The target is a DUF1902 domain-containing protein from Pseudomonadota.

Target sequence: MLRIFYMDDCEWWIGDATEAEMIAAFQDEYGEREGMEDEVYALSDDLLDSTPFYYDENDLSLTRTFREQLALEDHNDPTPRLFAGTEW

Starting nanobody binder, numbered sequentially along the chain: QVQLVESGGGLVQPGGSLRLSCAASGFTMRYYVVSWVRQAPGEGFEWVSSIFADGTTYDGDSAKGRFTTSRDDAKNTLYLQMSNLQPEDTGVYYCATLVISRSRRGFASWGQGTQVTVSS

Predicted starting complex, target first:
């Protein structure tokens, strides 16, 4: 079952994987980082239902919840991958 | 109309403490990911911390161990308690709602900022 994980620096990943597998994939993409197991968490139902996902870069009034966006993802692909983030 | 107003900045000596506030109007802050960011003169923005709807906070490297982020839902206000301030913490501190998307854009709304100056 696909889950959304907070990874680091306001970046969320999606995958049907353990926290360890999510961390390994993240570090494969961005390089090794210490202490990620203390920061990475699967999102709770409350956060899934309350966190806005901005789906139209040209209209910031257009959001859906993380749960609604999760329903639109490819549930046949278990691979850990980027779900959402923000740039500083 | 959405508005964020930062306050509580000032001049402090190294080792000092400050509490910053960010009052929101025109929207309910609890339903957004809200962040503290800062900018020193001539530098880019640095993420300080974020707070999520359930009150969970995530801290950037500069905040870990020294700064605490909290939210008072009744006052629609975000706080940053800063301790053991050093000259490198000098800058303008902003609160902002984050744009969270596949394209990874920055901020949807942010305030005018509040100046924090740490000098002997």
């Amino acid at each position: 079952m696909l889950r959304i994980f907070y990874m680091d620096d306001c970046e969320w990943w999606i995958g049907d994987a353990t926290e360890a597998e999510m961390i390994a994939a993240f570090q494969d993409e961005y390089g090794e980082r210490e202490g990620m197991e203390d920061e990475v968490y699967a999102l709770s139902d409350d956060l899934l239902d309350s966190t806005p996902f901005y789906y139209d870069e040209n209209d910031l009034s257009l959001t859906r919840t993380f749960r609604e966006q999760l329903a639109l993802e490819d549930h046949n692909d278990p691979t850990p991958r980027l779900f959402a983030g923000t740039e500083w | 109309q959405v508005q964020l107003v930062e306050s509580g900045g000032g001049l402090v000596q190294p080792g000092g403490s400050l509490r910053l506030s960010c009052a929101a109007s025109g929207f309910t802050m609890r339903y957004y990911v809200v962040s503290w960011v800062r900018q020193a003169p001539g530098e880019g923005f640095e993420w300080v911390s974020s707070i999520f709807a359930d009150g969970t906070t995530y801290d950037g490297d500069s905040a870990k161990g020294r700064f605490t982020t909290s939210r008072d839902d009744a006052k629609n206000t975000l706080y940053l308690q800063m301790s053991n301030l050093q000259p490198e913490d000098t800058g303008v501190y902003y609160c902002a709602t984050l744009v969270i998307s596949r394209s990874r854009r920055g901020f949807a709304s942010w305030g005018q900022g509040t100046q924090v100056t740490v000098s002997s």

All structures and binding effects here are computed estimates that experiments would have to confirm.

## Trial 1: F52W

Q: Is F52W predicted to be affinity-enhancing, affinity-reducing or affinity-neutral?

A: Affinity-reducing, so the starting design remains the reference. Binder F52, in CDR2, rests against the target's W12 and L47. With the larger tryptophan, the binder cannot be placed reliably, so contacts offer no explanation.

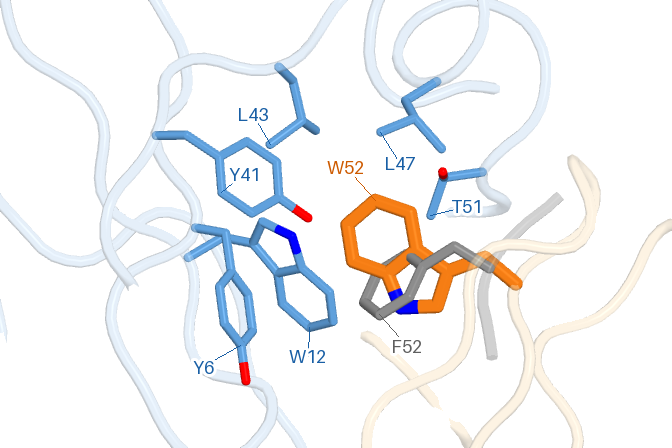
F52W near target W12 and L47, with the old side chain gray, the new one orange and target residues blue. Dashes in these pictures mark polar contacts in a single prediction; the description keeps to bonds found in a majority of the models.

## Trial 2: G55V + L98E

Q: Would the binder be expected to bind better or worse after G55V + L98E?

A: Far better, and this becomes the reference. In CDR3, L98 lay against target C10, T86 and W88, whereas glutamate keeps only T86 and hydrogen-bonds to it. Neither glycine nor valine at CDR2 position 55 makes a lasting contact. Elsewhere, binder Y31 gains target D46 and L47, suggesting a wider adjustment that cannot be credited to either edit alone.

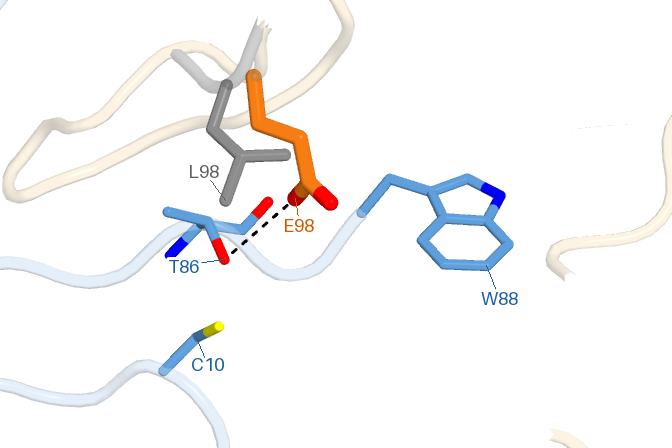
L98E beside target C10, T86 and W88.

## Trial 3: Y31Q

Q: True or false: Y31Q weakens predicted binding.

A: True, greatly, and it is dropped. In CDR1, tyrosine hydrogen-bonds to target D46 and lies against L47 and S50. Glutamine only grazes S50 and P52, and the binder's Y32 and V33 lose contacts too. The ring probably helps seat the whole loop.

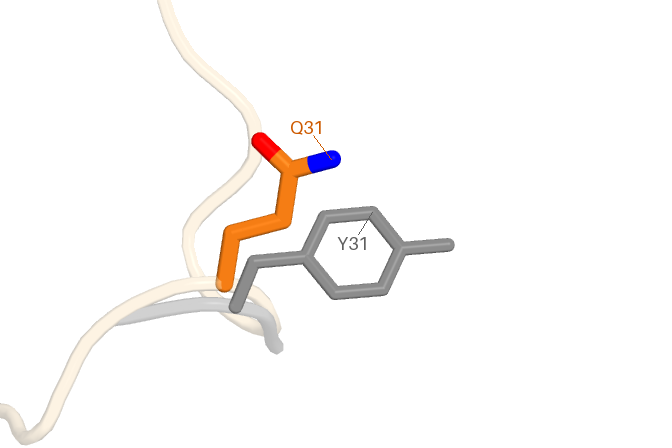
Y31Q, with the old binder overlaid on the new pose.

## Trial 4: F52M

Q: Does F52M enhance predicted affinity, reduce it or leave it unchanged?

A: It reduces it, so the reference stands. Methionine meets the same target residues as phenylalanine, W12, L47 and T51, but binder Y31 loses D46 and L47. A flexible chain may brace this region less well than a ring.

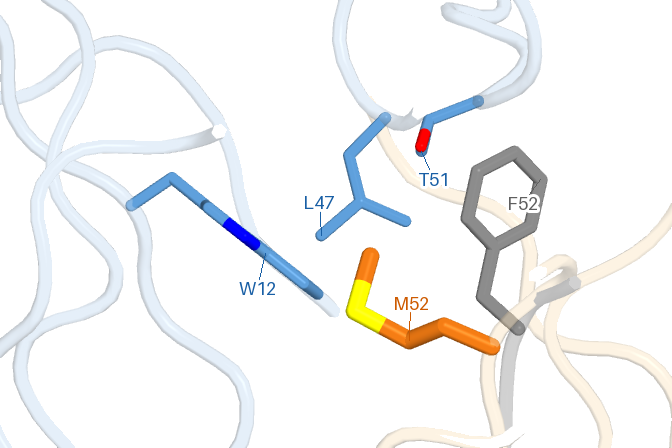
F52M by target W12, L47 and T51, with the old binder overlaid on the new pose.

## Trial 5: Y31N

Q: Is modelled binding better or worse after Y31N?

A: Far worse, and it is discarded. Asparagine merely brushes target S50 and P52, the hydrogen bond to D46 disappears, and the binder shifts. As with glutamine, an amide seems unable to replace tyrosine's reach and broad surface.

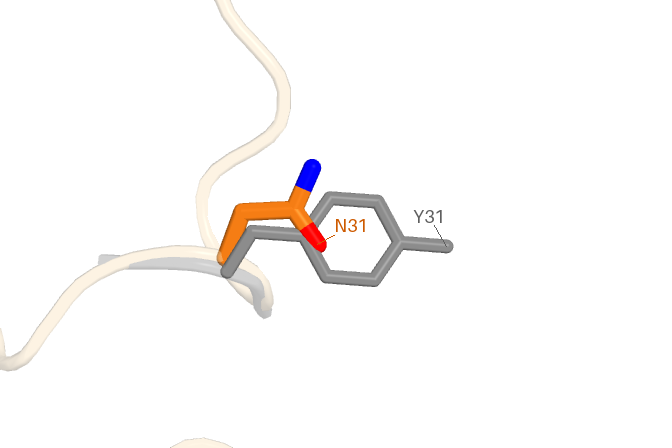
Y31N, with the old binder overlaid on the new pose.

## Trial 6: A53K + R104A

Q: True or false: A53K + R104A makes a weaker binder in the prediction.

A: False; predicted binding barely shifts, and neither edit is kept. Lysine at CDR2 position 53 retains target L47 and adds Y41. In CDR3, R104 only skimmed target E87, so it may have had little to lose; alanine touches E57 instead.

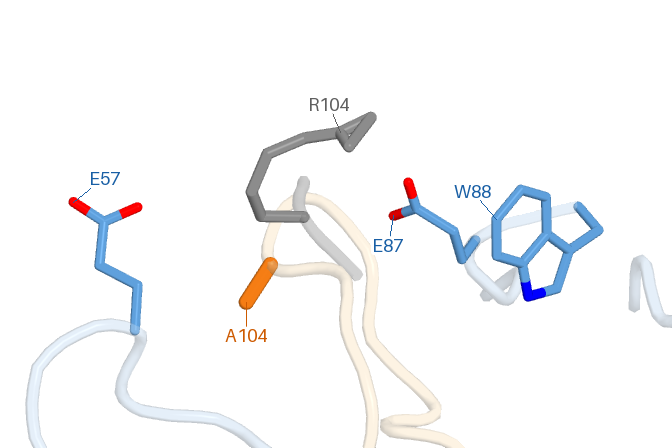
R104A with target E57, E87 and W88.

## Trial 7: V99I

Q: Should V99I be classed as enhancing, reducing or neutral for computed affinity?

A: Neutral, so valine stays. Both branched hydrophobic side chains at this CDR3 position sit against target Y54 and L60, and the extra carbon finds no new partner.

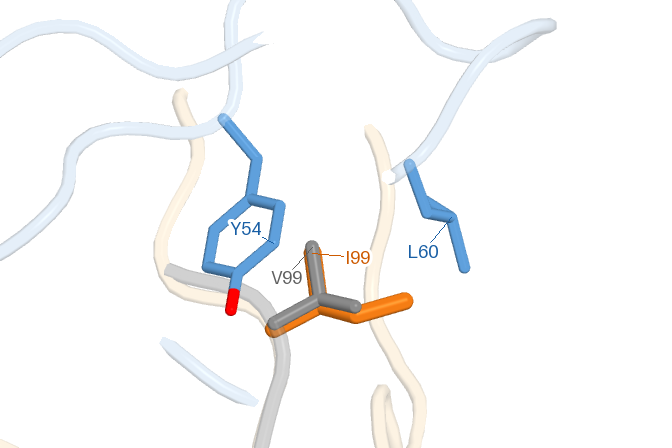
V99I beside target Y54 and L60.

## Trial 8: I100L

Q: Would the binder be predicted to bind better or worse after I100L?

A: Neither; it should be similar, and the reference is unchanged. Leucine preserves this CDR3 residue's contacts with target W12 and F66 and its backbone hydrogen bond to Y54. These aromatic neighbours apparently accept either hydrophobic shape.

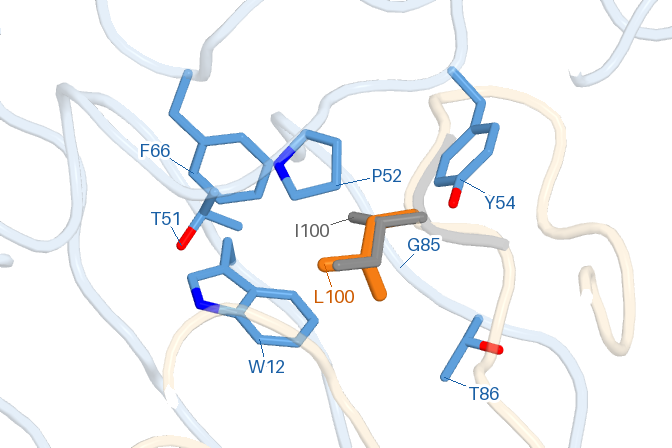
I100L among target W12, Y54 and F66.

## Trial 9: R30I + S101F

Q: True or false: R30I + S101F lowers predicted affinity.

A: True, sharply, and both are dropped. In CDR1, R30 only grazed target D46 and L47, while S101 in CDR3 touched Y54 and bonded backbone to backbone with G85. The edited binder has no dependable placement. Phenylalanine might crowd that backbone pairing, but the edits cannot be separated.

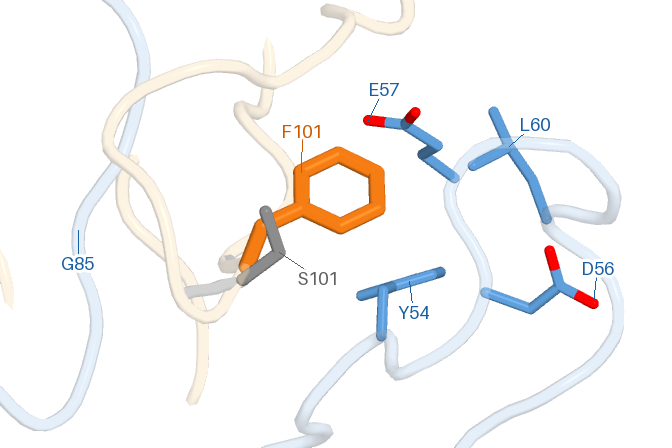
S101F near target Y54, E57 and G85.

## Trial 10: S101E

Q: Is S101E predicted to enhance affinity, reduce it or be neutral?

A: To reduce it greatly, so serine stays. Serine sat by target Y54 and G85, but glutamate leaves the binding arrangement unresolved. Repulsion from the target's nearby E57 is a plausible cause.

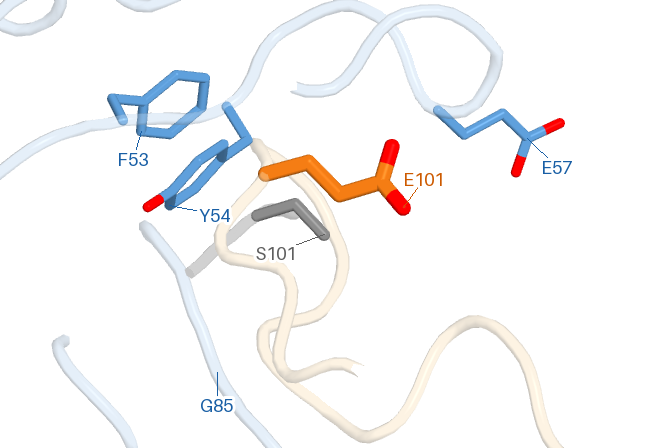
S101E with target F53, Y54, E57 and G85.

## Trial 11: E98H

Q: Would the modelled binder bind better or worse after E98H?

A: Better, and this becomes the reference. Histidine keeps glutamate's hydrogen bond to target T86, adds one to the E87 backbone and reaches W88. Binder V99 also regains a backbone bond to T86. A polar ring may suit this mix of aromatic surface and hydrogen-bonding groups.

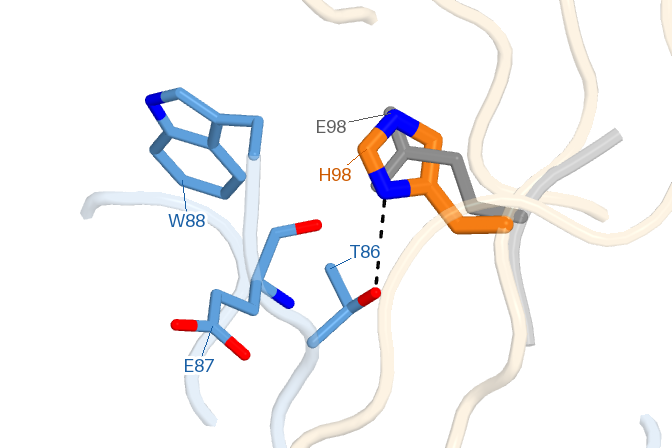
E98H beside target T86, E87 and W88.

## Trial 12: Y31L + S101Y

Q: True or false: Y31L + S101Y is expected to weaken binding.

A: True, severely, and neither is retained. Binder Y31 engaged target D46, L47 and S50, and S101 engaged Y54 and G85; now no reliable complex emerges. Leucine cannot hydrogen-bond to D46 and tyrosine adds bulk at 101, so either could be responsible.

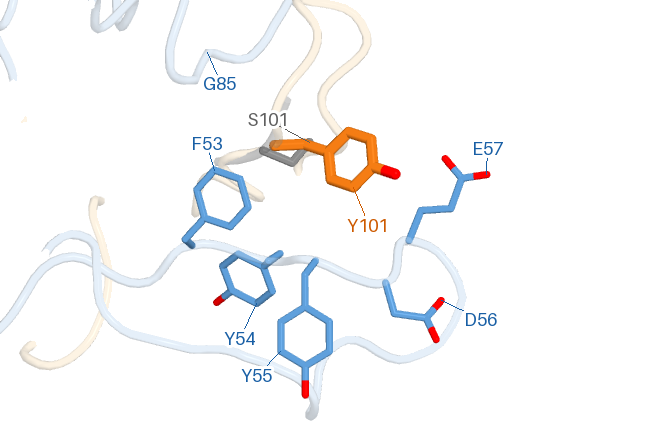
S101Y near target F53, Y54, E57 and G85.

## Trial 13: F52W

Q: In the current reference, is F52W enhancing, reducing or neutral for predicted affinity?

A: Enhancing, and this becomes the reference. Tryptophan keeps phenylalanine's contacts with target Y6, W12 and T51, extends to L43 and L47, and hydrogen-bonds to T51. Its larger ring probably fills this hydrophobic patch more fully. The same edit lost ground in trial 1, so its value appears to depend on binder V55, H98 or both.

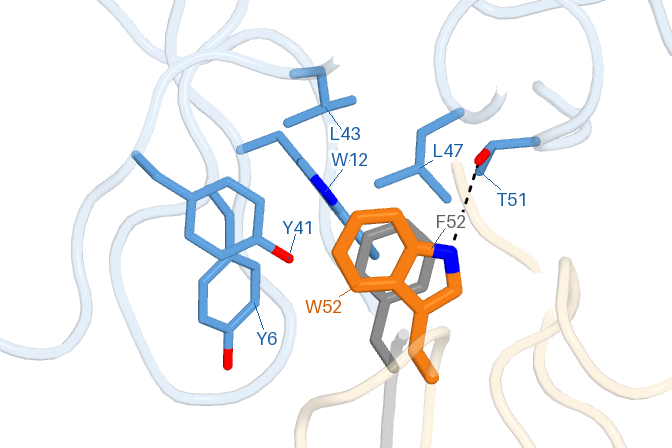
F52W among target Y6, W12, L43, L47 and T51.

## Trial 14: S101N + R104N

Q: Is binding expected to be better or worse after S101N + R104N?

A: Neither; it should be similar, and the pair is set aside. N101 keeps the backbone bond to target G85, touches F53 and hydrogen-bonds to E57 and the Y54 backbone. N104 gives up arginine's salt bridge to target E11 and hydrogen bond to Y30. Gains and losses may cancel.

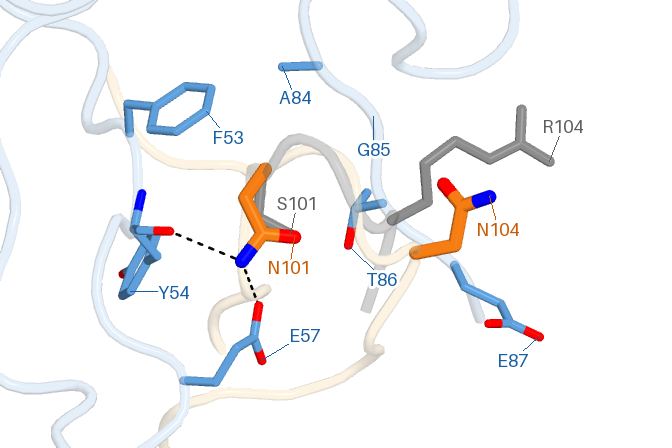
S101N + R104N near target F53, Y54, E57 and G85.

## Trial 15: H98M + S101H

Q: True or false: H98M + S101H weakens computed binding.

A: False; it hardly moves, and the reference holds. Methionine still touches target T86 and W88, without histidine's hydrogen bonds. H101 trades target Y54 for F53 and keeps the G85 backbone bond, so position 101 can evidently hold a ring, at least in this combination.

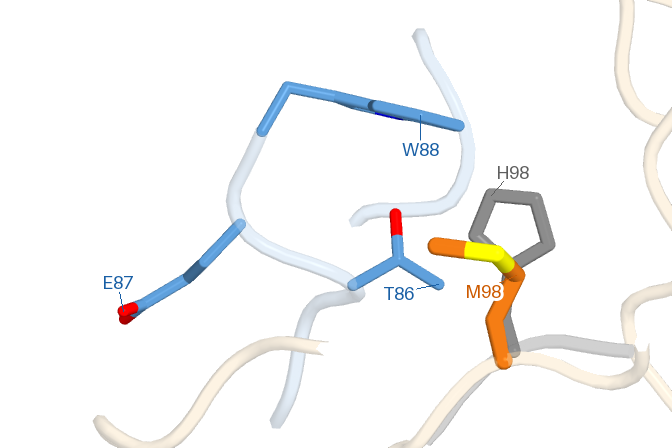
H98M beside target T86, E87 and W88.

## Trial 16: R102G

Q: Is the predicted effect of R102G affinity-enhancing, affinity-reducing or affinity-neutral?

A: Strongly affinity-reducing, so arginine stays. This CDR3 residue forms a salt bridge with target E73, lies along L82 and F83, and hydrogen-bonds to the F83 backbone. With glycine, the binder cannot be positioned with confidence, probably because an anchor is gone and the loop is looser.

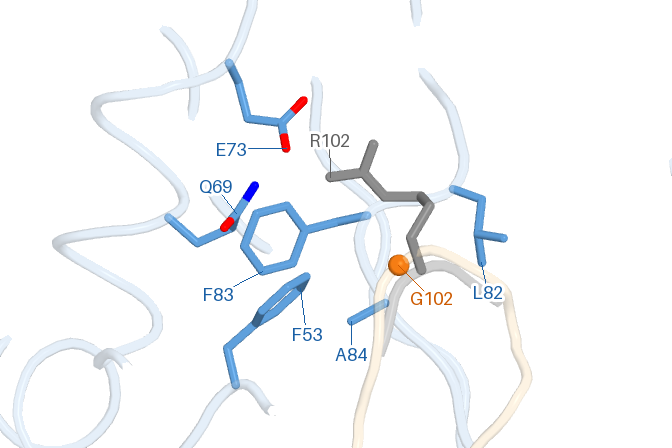
R102G with target E73, L82 and F83.

## Trial 17: R105G

Q: After R105G, would the binder be expected to bind better or worse?

A: Neither; it looks similar, and the edit is not adopted. In CDR3, R105 had a salt bridge to target E57 and backbone bonds to T86 and E87, while glycine only brushes T86. Binder R104 now contacts E57 and may compensate.

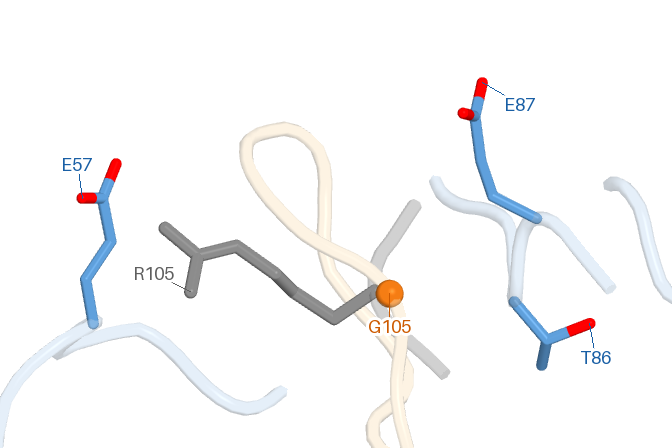
R105G near target E57, T86 and E87.

## Trial 18: H98D

Q: True or false: H98D is expected to make a weaker binder.

A: False; modelled binding stays about level, and histidine remains. Aspartate touches only target T86, losing W88 and histidine's hydrogen bonds. The contacts do not explain why this costs so little, and they caution against treating those bonds as essential.

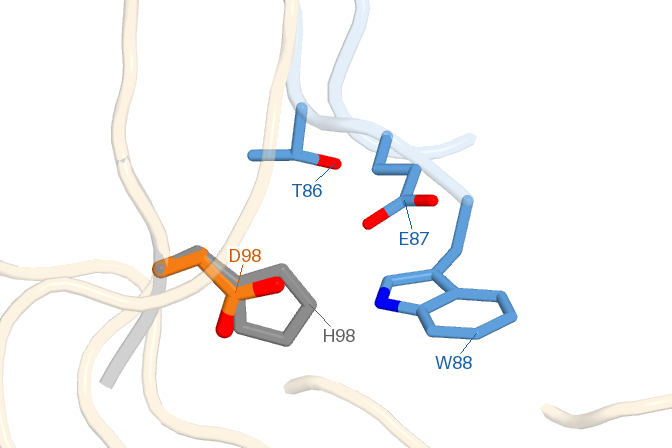
H98D beside target T86, E87 and W88.

## Trial 19: Y32L

Q: Does Y32L enhance computed affinity, reduce it or make no difference?

A: It reduces it, and tyrosine is kept. Both residues at this CDR1 position touch target P52, but with leucine, binder W52 loses its hydrogen bond to target T51. A flat aromatic ring may fit against proline better and steady the neighbouring contacts.

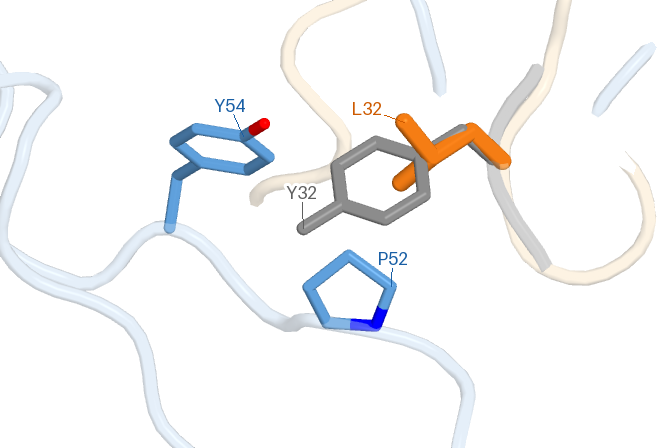
Y32L with target P52 and Y54.

## The resulting design

The best design comes from trial 13. It carries F52W + G55V + L98H, has a confidently modelled interface and is predicted to bind far better than the start.

Final sequence: QVQLVESGGGLVQPGGSLRLSCAASGFTMRYYVVSWVRQAPGEGFEWVSSIWADVTTYDGDSAKGRFTTSRDDAKNTLYLQMSNLQPEDTGVYYCATHVISRSRRGFASWGQGTQVTVSS

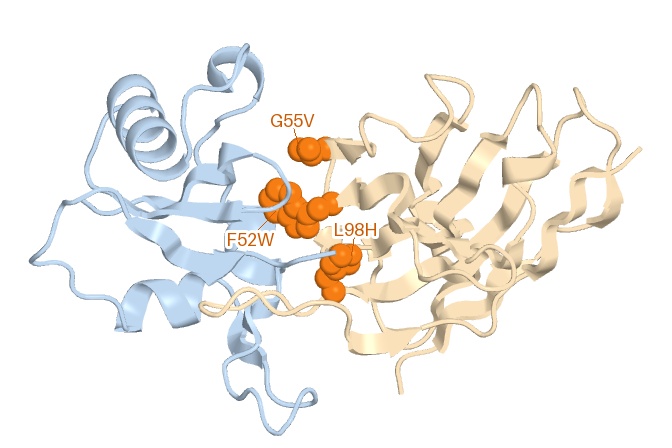
The final complex, with the target pale blue, the binder pale orange and side chains that differ from the start as orange spheres.

## What this target wants

The predictions favor aromatic residues in CDR1 and CDR2: binder Y31 against target D46 and L47, Y32 against P52, and tryptophan at 52 over W12, L43 and L47, though tryptophan helps only once positions 55 and 98 have changed.

In CDR3, they favor R102 reaching target E73 and F83, branched hydrophobic residues at 99 and 100, and backbone pairing with target Y54 and G85. Histidine beats glutamate at binder position 98, although aspartate later does about as well. Binder R104 and R105 appear replaceable, so a modelled salt bridge alone does not mark an anchor.

The edits to avoid are amides at binder position 31, leucine at 32, methionine at 52, glutamate at 101 and glycine at 102. Phenylalanine and tyrosine at 101 are suspect but were tried only alongside other edits, as were the tolerated asparagine and histidine.